The target was a PKD domain-containing protein from Chitinophagaceae.

Target sequence: MLAAIATISSCSKAIDCVLEGATTSISATKDASNVKQYTFKPGYLGSHSVSTVDWDFGDGQKTTTTGVASVVHTYATAGTKQVKATIKIKNKNKTCSAMPQKAVEVQ

Starting minibinder: SSYKDMWKRALKMIKETIKRLKEKGYDENAIESLEELYELLEEYGPDDAEEISDNLEDIRKVLRKLAAS

Predicted starting complex, target first:
Amino acid sequence: MLAAIATISSCSKAIDCVLEGATTSISATKDASNVKQYTFKPGYLGSHSVSTVDWDFGDGQKTTTTGVASVVHTYATAGTKQVKATIKIKNKNKTCSAMPQKAVEVQ
Amino acid sequence: SSYKDMWKRALKMIKETIKRLKEKGYDENAIESLEELYELLEEYGPDDAEEISDNLEDIRKVLRKLAAS
């Protein structure tokens, strides 16, 4: 009985958070005038809310934003940058975390 | 029962959504998340579908949003 109850509760919470993660993404838009400047925006298609986003731009630089706010980042060097966003989502009385990634080819 | 049908339908919709996302070149994180979801539902099994019926409905709604995006 106890193991079955714990298993069901754990599975339901895991399903909820996996679903939130499936809706997340990174939007990357290169600036028209500066090929090393990008605007990043977190994508979220769920019905709850994004609380914070921890950005790792793949060049040693990091920042934190709130909600679905965009962030502008200018790279110092060309190359492939692995951008990572750790997105925290408030789902009712729990917090889910998702970590979409995107490779950006900086010229 | 209708709950087992919901469970089977959810699995089918997840597979179809993964296929569509791969064809569109969608973010690998979304695909990995849906693959994890498929494994969770398959492990849970159809006999307990009633207990996760709210999760099955939520899955259907998210998959429709992903297909439309």

All structures and binding effects described here were computed with a model rather than measured.

With E36R/E51T, the first mutant was predicted to grip the target worse than the starting design. In the binder's second helix, R36 lay against target V18 as the glutamate had, and in the third, T51 kept the contact with target I8. Binder A30 lost touch with target A22, but the contacts offered little else to explain the decline. The starting design remained the parent sequence.

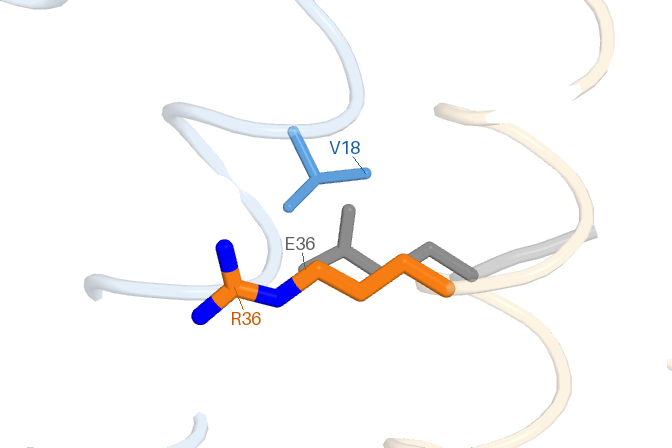
E36R beside target V18, with the old side chain in gray, the new one in orange and target residues in blue. These views use one predicted model apiece and draw its polar contacts as dashes; the description keeps to bonds found in a majority of the models.

The A30S/L40D mutant's predicted affinity was far lower than that of the parent sequence, and it could not be placed reliably on the target. Both replacements made the second helix more polar, where A30 had met target A22 and L40 had met target A14. A carboxylate against a nonpolar surface is costly to desolvate, so I suspected D40, though the serine may have contributed.

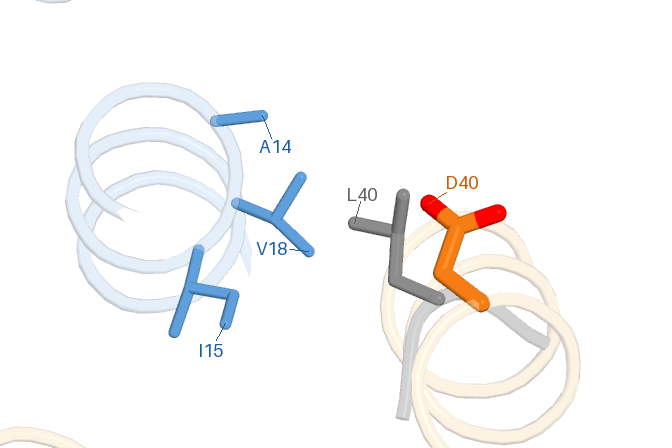
L40D near target A14, I15 and V18, with the mutant laid onto the earlier pose.

What Y26K/N55Q did to modelled binding was improve it. Binder position 26, in a loop, made no consistent target contact as either residue. In the third helix, N55 had hydrogen-bonded to target S12 and D16 and touched S12 and I15, whereas the longer Q55 kept only the I15 contact. Binder L34 also lost target A22. These losses did not account for the gain, and neither replacement could take sole credit. This mutant became the parent sequence.

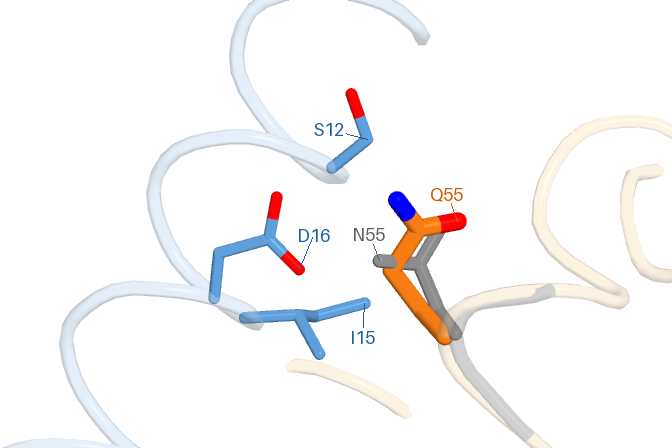
N55Q with target S12, I15 and D16.

As far as predicted binding went, N29D was detrimental. N29, in the binder's second helix, had hydrogen-bonded to the backbone of target G21 and T24 and to the T24 side chain, while resting against P100. Aspartate traded all this for a hydrogen bond to the backbone of target Q101. The shapes are nearly identical, so the likely cause was the exchange of a neutral amide, which both donates and accepts hydrogen bonds, for a charged acceptor.

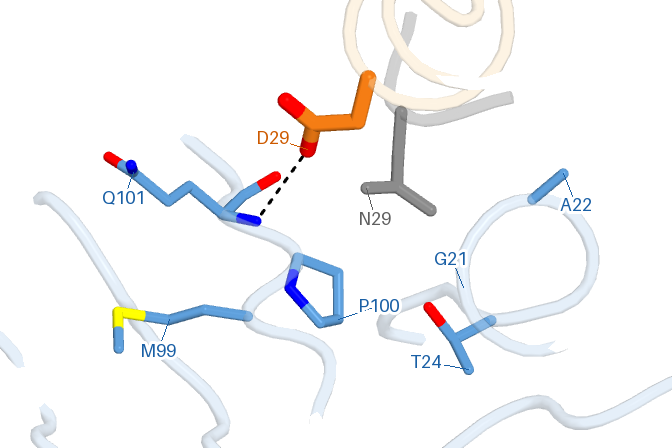
N29D among target G21, T24, P100 and Q101.

With A30I/D58L in place, computed binding was much weaker than for the parent sequence, and no dependable pose emerged. Binder A30 had only grazed target A22, while D58, in the third helix, had sat near the like charge of target D16. Removing that repulsion might sound helpful, but leucine offers an aspartate no polar partner, and isoleucine may have crowded position 30. I could not separate these effects.

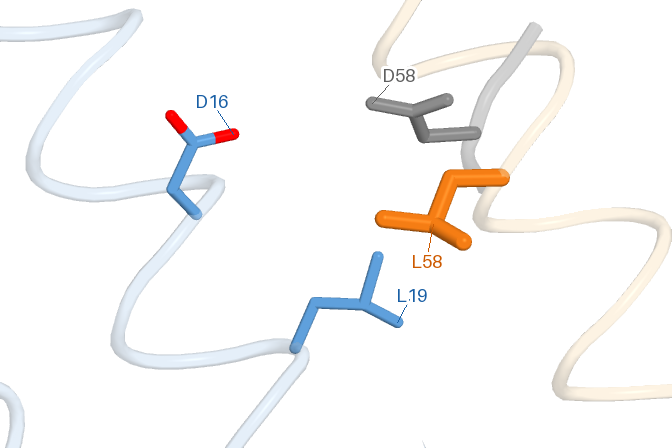
D58L near target D16 and L19.

Predicted binding with Q55H worsened sharply, leaving the binder without a credible position on the target. Q55 had lain against target I15, near the polar S12 and D16. A rigid imidazole ring may fit this mixed surface less readily than either amide did.

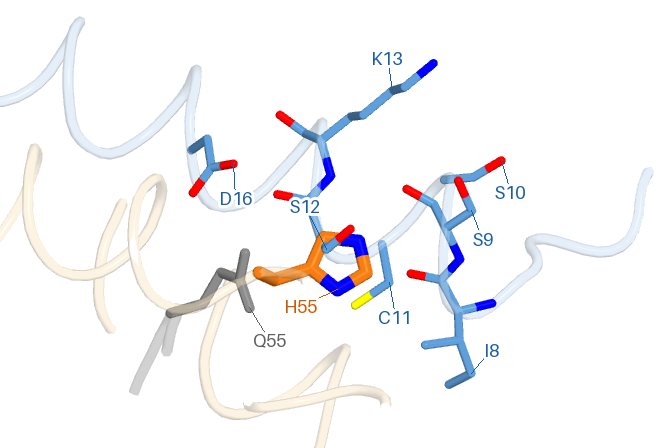
Q55H near target I8, S12 and D16, with the mutant laid onto the earlier pose.

With A30V/D48V, the binder was expected to grip the target about as well as the parent sequence, which was retained. V30 just brushed target A22 and T24, and V48, in a binder loop, met target I8 as the aspartate had. Binder Y44 and I52 gained contact with target I15, while L40 shifted from I15 to V18 and N29 lost its hydrogen bond to the target's G21 backbone. Gains and losses may have cancelled.

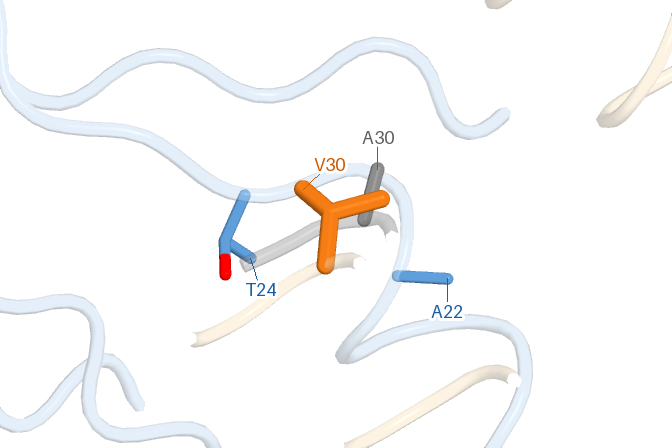
A30V beside target A22 and T24.

The Q55N/S69W mutant's computed affinity was lower than that of the parent sequence. Binder N55 recovered its hydrogen bonds to target S12 and D16, and L34 again touched target A22. At the binder's C terminus, tryptophan lay against target S25 and L45, where serine had scarcely reached L45. The richer contacts did not explain the decline. It was consistent with a preference for glutamine at 55, but the tryptophan could equally have been responsible.

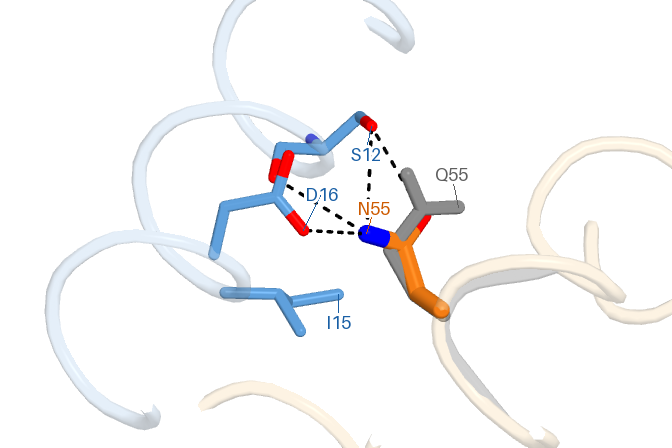
Q55N with target S12, I15 and D16.

The effect of E51D/Q55I on predicted binding was to reduce it. Shortening binder E51 to aspartate removed its contact with target I8, while I55 still leaned on target I15. Isoleucine, however, has no polar group for the nearby target S12 and D16 and is less favorable in a helix than glutamine. Either replacement could have done the damage.

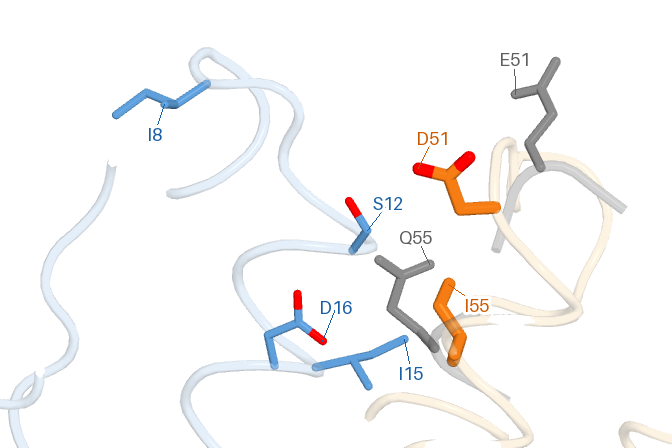
Q55I and E51D with target I8, S12, I15 and D16.

For modelled binding, S33N was beneficial. In the binder's second helix, serine had touched only target A22, whereas asparagine covered G21 as well, and the neighboring binder L34 regained A22. Glycine and alanine leave a shallow stretch on the target helix, which a slightly larger, uncharged side chain probably filled better. S33N was carried into the parent sequence.

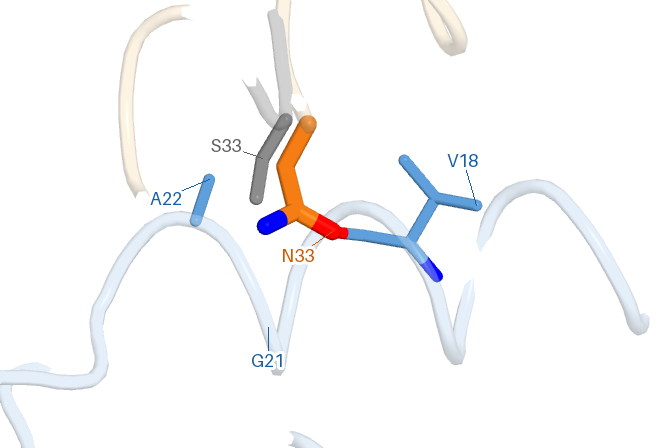
S33N against target V18, G21 and A22.

With N33E/Y44D in place, predicted binding was far weaker than for the parent sequence, and the complex had no trustworthy arrangement. Binder N33 had covered target G21 and A22. Further along the second helix, binder Y44 had contacted target I8, C11 and I15 and hydrogen-bonded to the backbone of I8 and S12. Each replacement brought a negative charge to a largely nonpolar patch, and either might have been enough.

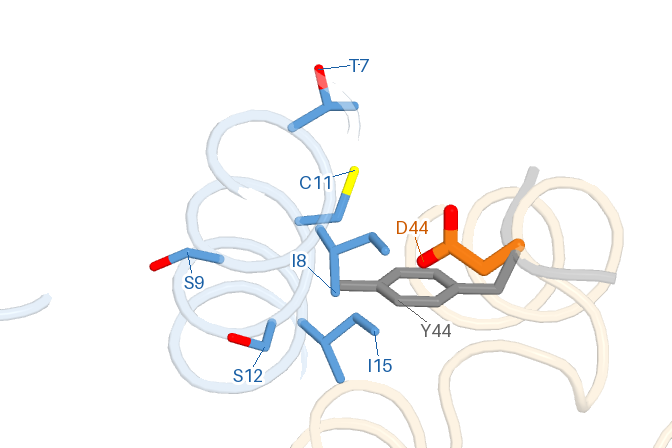
Y44D near target I8, C11, S12 and I15, with the mutant laid onto the earlier pose.

Computed binding with L66Y worsened. Near the end of the binder's third helix, leucine had lightly touched target A22 and L45. Tyrosine settled against L45 and hydrogen-bonded to the A22 backbone, and binder L37 gained target V18. The added contacts did not explain the result, though the ring may have been awkward to accommodate.

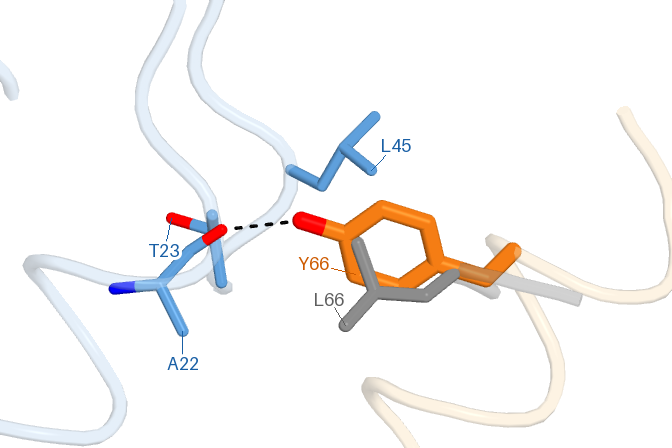
L66Y with target A22, T23 and L45.

With K24R/L40I, the binder was predicted to grip the target better than the parent sequence did. Binder position 24, in the first helix, kept its positive charge and had no lasting target contact before or after. I40 gave up leucine's contact with target A14 but kept I15, while binder L41 came against I15 and L66 against target A22. The branched isoleucine may have improved the seating of the helices, though an indirect effect of R24 remained possible. Both replacements entered the parent sequence.

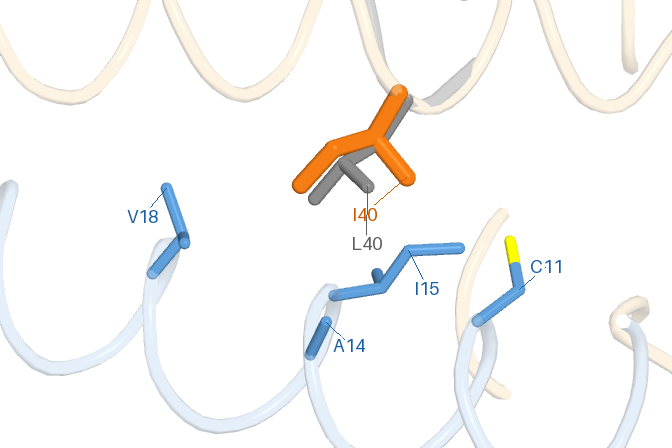
L40I with target A14, I15 and V18.

The I52F/V62Y mutant's modelled affinity was lower than that of the parent sequence. In the binder's third helix, F52 added target C11 to the existing I15 contact. Y62 kept valine's contacts with target L19 and T23, extended to E20 and G46, and hydrogen-bonded to E20 and the S47 backbone. Binder K65 also bonded to target S47, and I40 reached target A14. Nothing in these additions explained the loss, although the bulkier rings may have strained the fit.

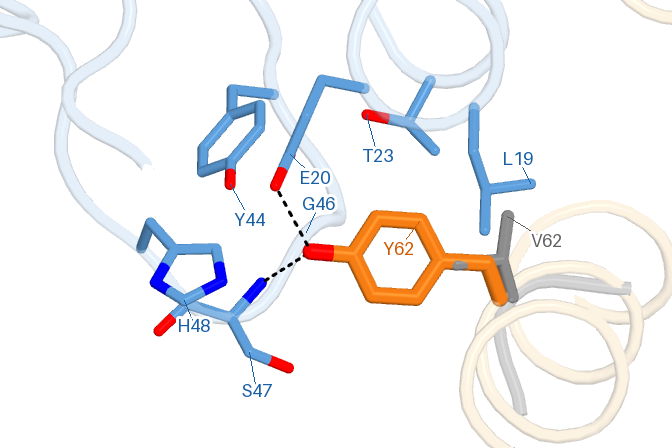
V62Y among target L19, E20, T23, G46 and S47.

What L41F did to predicted binding was reduce it greatly. Phenylalanine in the binder's second helix touched target I15 just as leucine had, while binder Q55 gained a hydrogen bond to target S12 and K65 came against target L45. The contacts gave no reason for so large a drop. My guess was that the ring crowded the binder side chains gathered around I15.

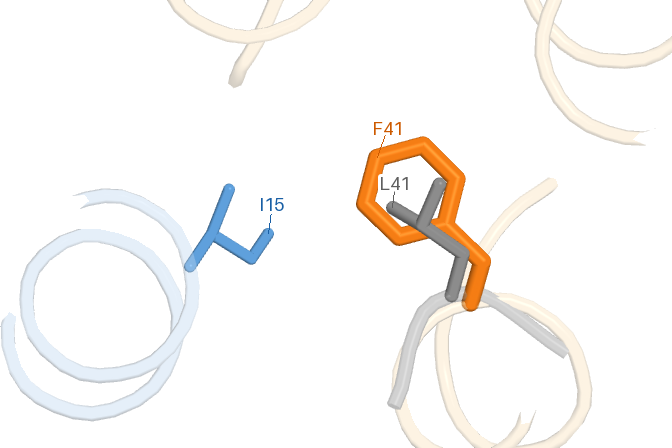
L41F beside target I15.

For computed binding, N33E alone was severely detrimental, and the model found no convincing pose. Binder N33 had sat against target G21 and A22, which offer nothing to balance a charge, so the longer, acidic glutamate was probably a poor match. This replacement could therefore have accounted for the N33E/Y44D result by itself, leaving the cost of Y44D unknown.

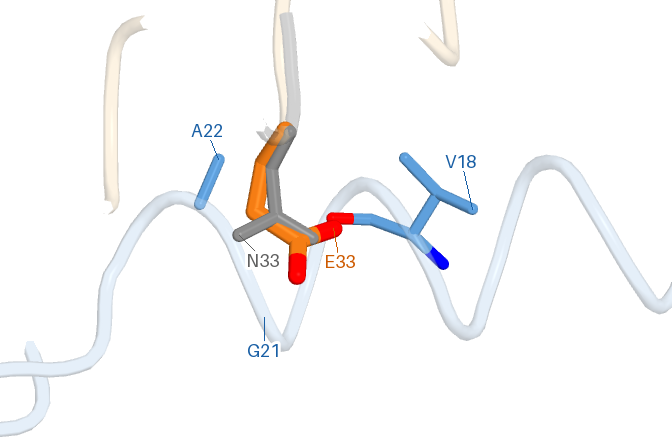
N33E near target V18, G21 and A22, with the mutant laid onto the earlier pose.

With I40L/I52F in place, predicted binding was about the same as for the parent sequence, which was kept. Binder L40 met target A14 and V18 instead of I15, and F52 again spanned target C11 and I15. Unless the replacements offset each other, both were tolerated, which made V62Y the likelier liability in I52F/V62Y.

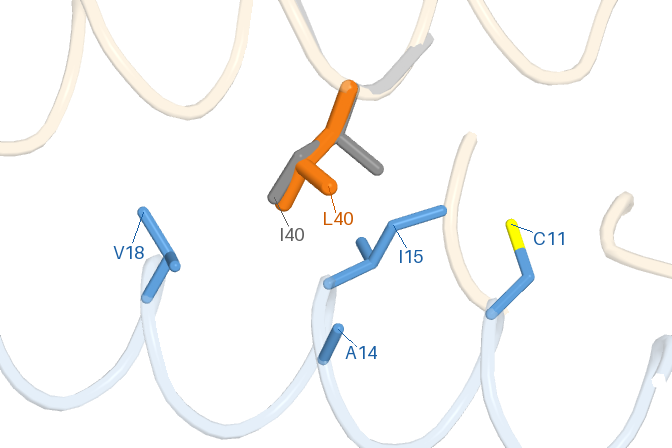
I40L with target C11, A14, I15 and V18.

Modelled binding with N29S/L66Q worsened greatly. Binder S29 still touched target P100 but lost the hydrogen bonds to G21 and T24, presumably being too short. Q66 moved from target A22 to L45. Binder N33 gained a hydrogen bond to the target's G21 backbone and L37 reached target V18, evidently without compensating. Given N29D, I suspected the lost asparagine, although Q66 may have shared the blame.

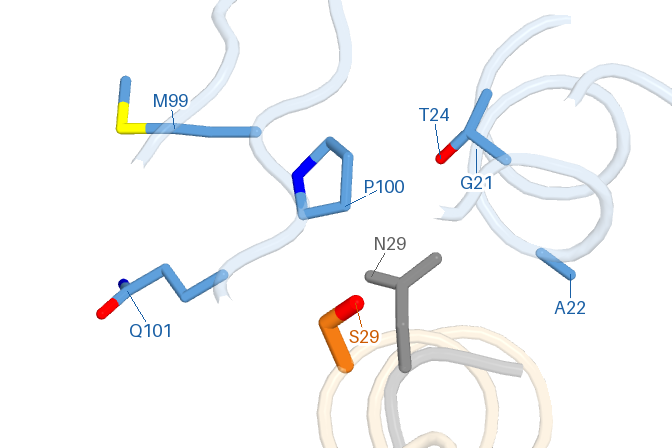
N29S among target G21, T24 and P100.

With I40V/L66R, the binder was predicted to grip the target far worse than the parent sequence did. The smaller V40 hardly reached target I15, and R66 only skimmed target A22 and L45. Binder N33 and L37 made the same gains as in the previous mutant, but V62 lost target T23. Thinner nonpolar contact along both helices was a plausible cause.

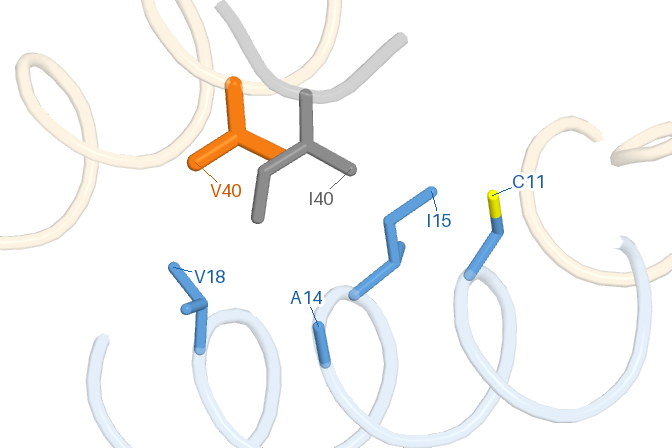
I40V with target C11, A14, I15 and V18.

The best design overall carried K24R/Y26K/S33N/L40I/N55Q. It had a confidently modelled interface and was predicted to bind far better than the starting design.

Final sequence: SSYKDMWKRALKMIKETIKRLKERGKDENAIENLEELYEILEEYGPDDAEEISDQLEDIRKVLRKLAAS

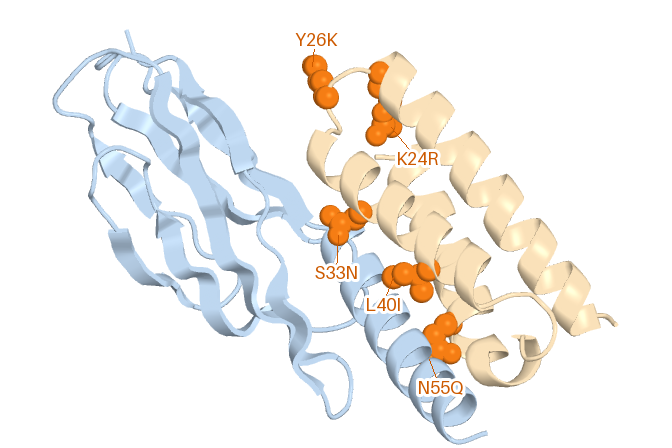
The final complex, with the target in pale blue, the binder in pale orange and side chains that differ from the start as orange spheres.

The predictions favored a binder whose second and third helices enclosed the nonpolar face of the target's helical stretch from I8 to T23. Binder L37, I40, L41 and I52 surrounded target I15, while I59 and V62 covered L19, and L34 and L66 met A22. Binder Y44, D48 and E51 covered target I8, and E36 lay along V18. Medium-sized aliphatic side chains suited the center, with isoleucine or leucine at 40 and leucine at 41 and 66.

The preferred polar residues were neutral amides: binder N29 for hydrogen bonds to target G21 and T24, N33 against G21 and A22, and, less certainly, Q55, which in the final model touched target I15 and hydrogen-bonded to D16. Binder K65 added a hydrogen bond to the target's L45 backbone.

The clearest things to avoid were D29, E33, F41, H55 and Y66 in the binder, each unfavorable on its own. Aspartate or valine at 40 and tyrosine at 62 were suspect, but appeared only alongside other replacements. Extra contacts from larger rings did not by themselves bring better predicted binding.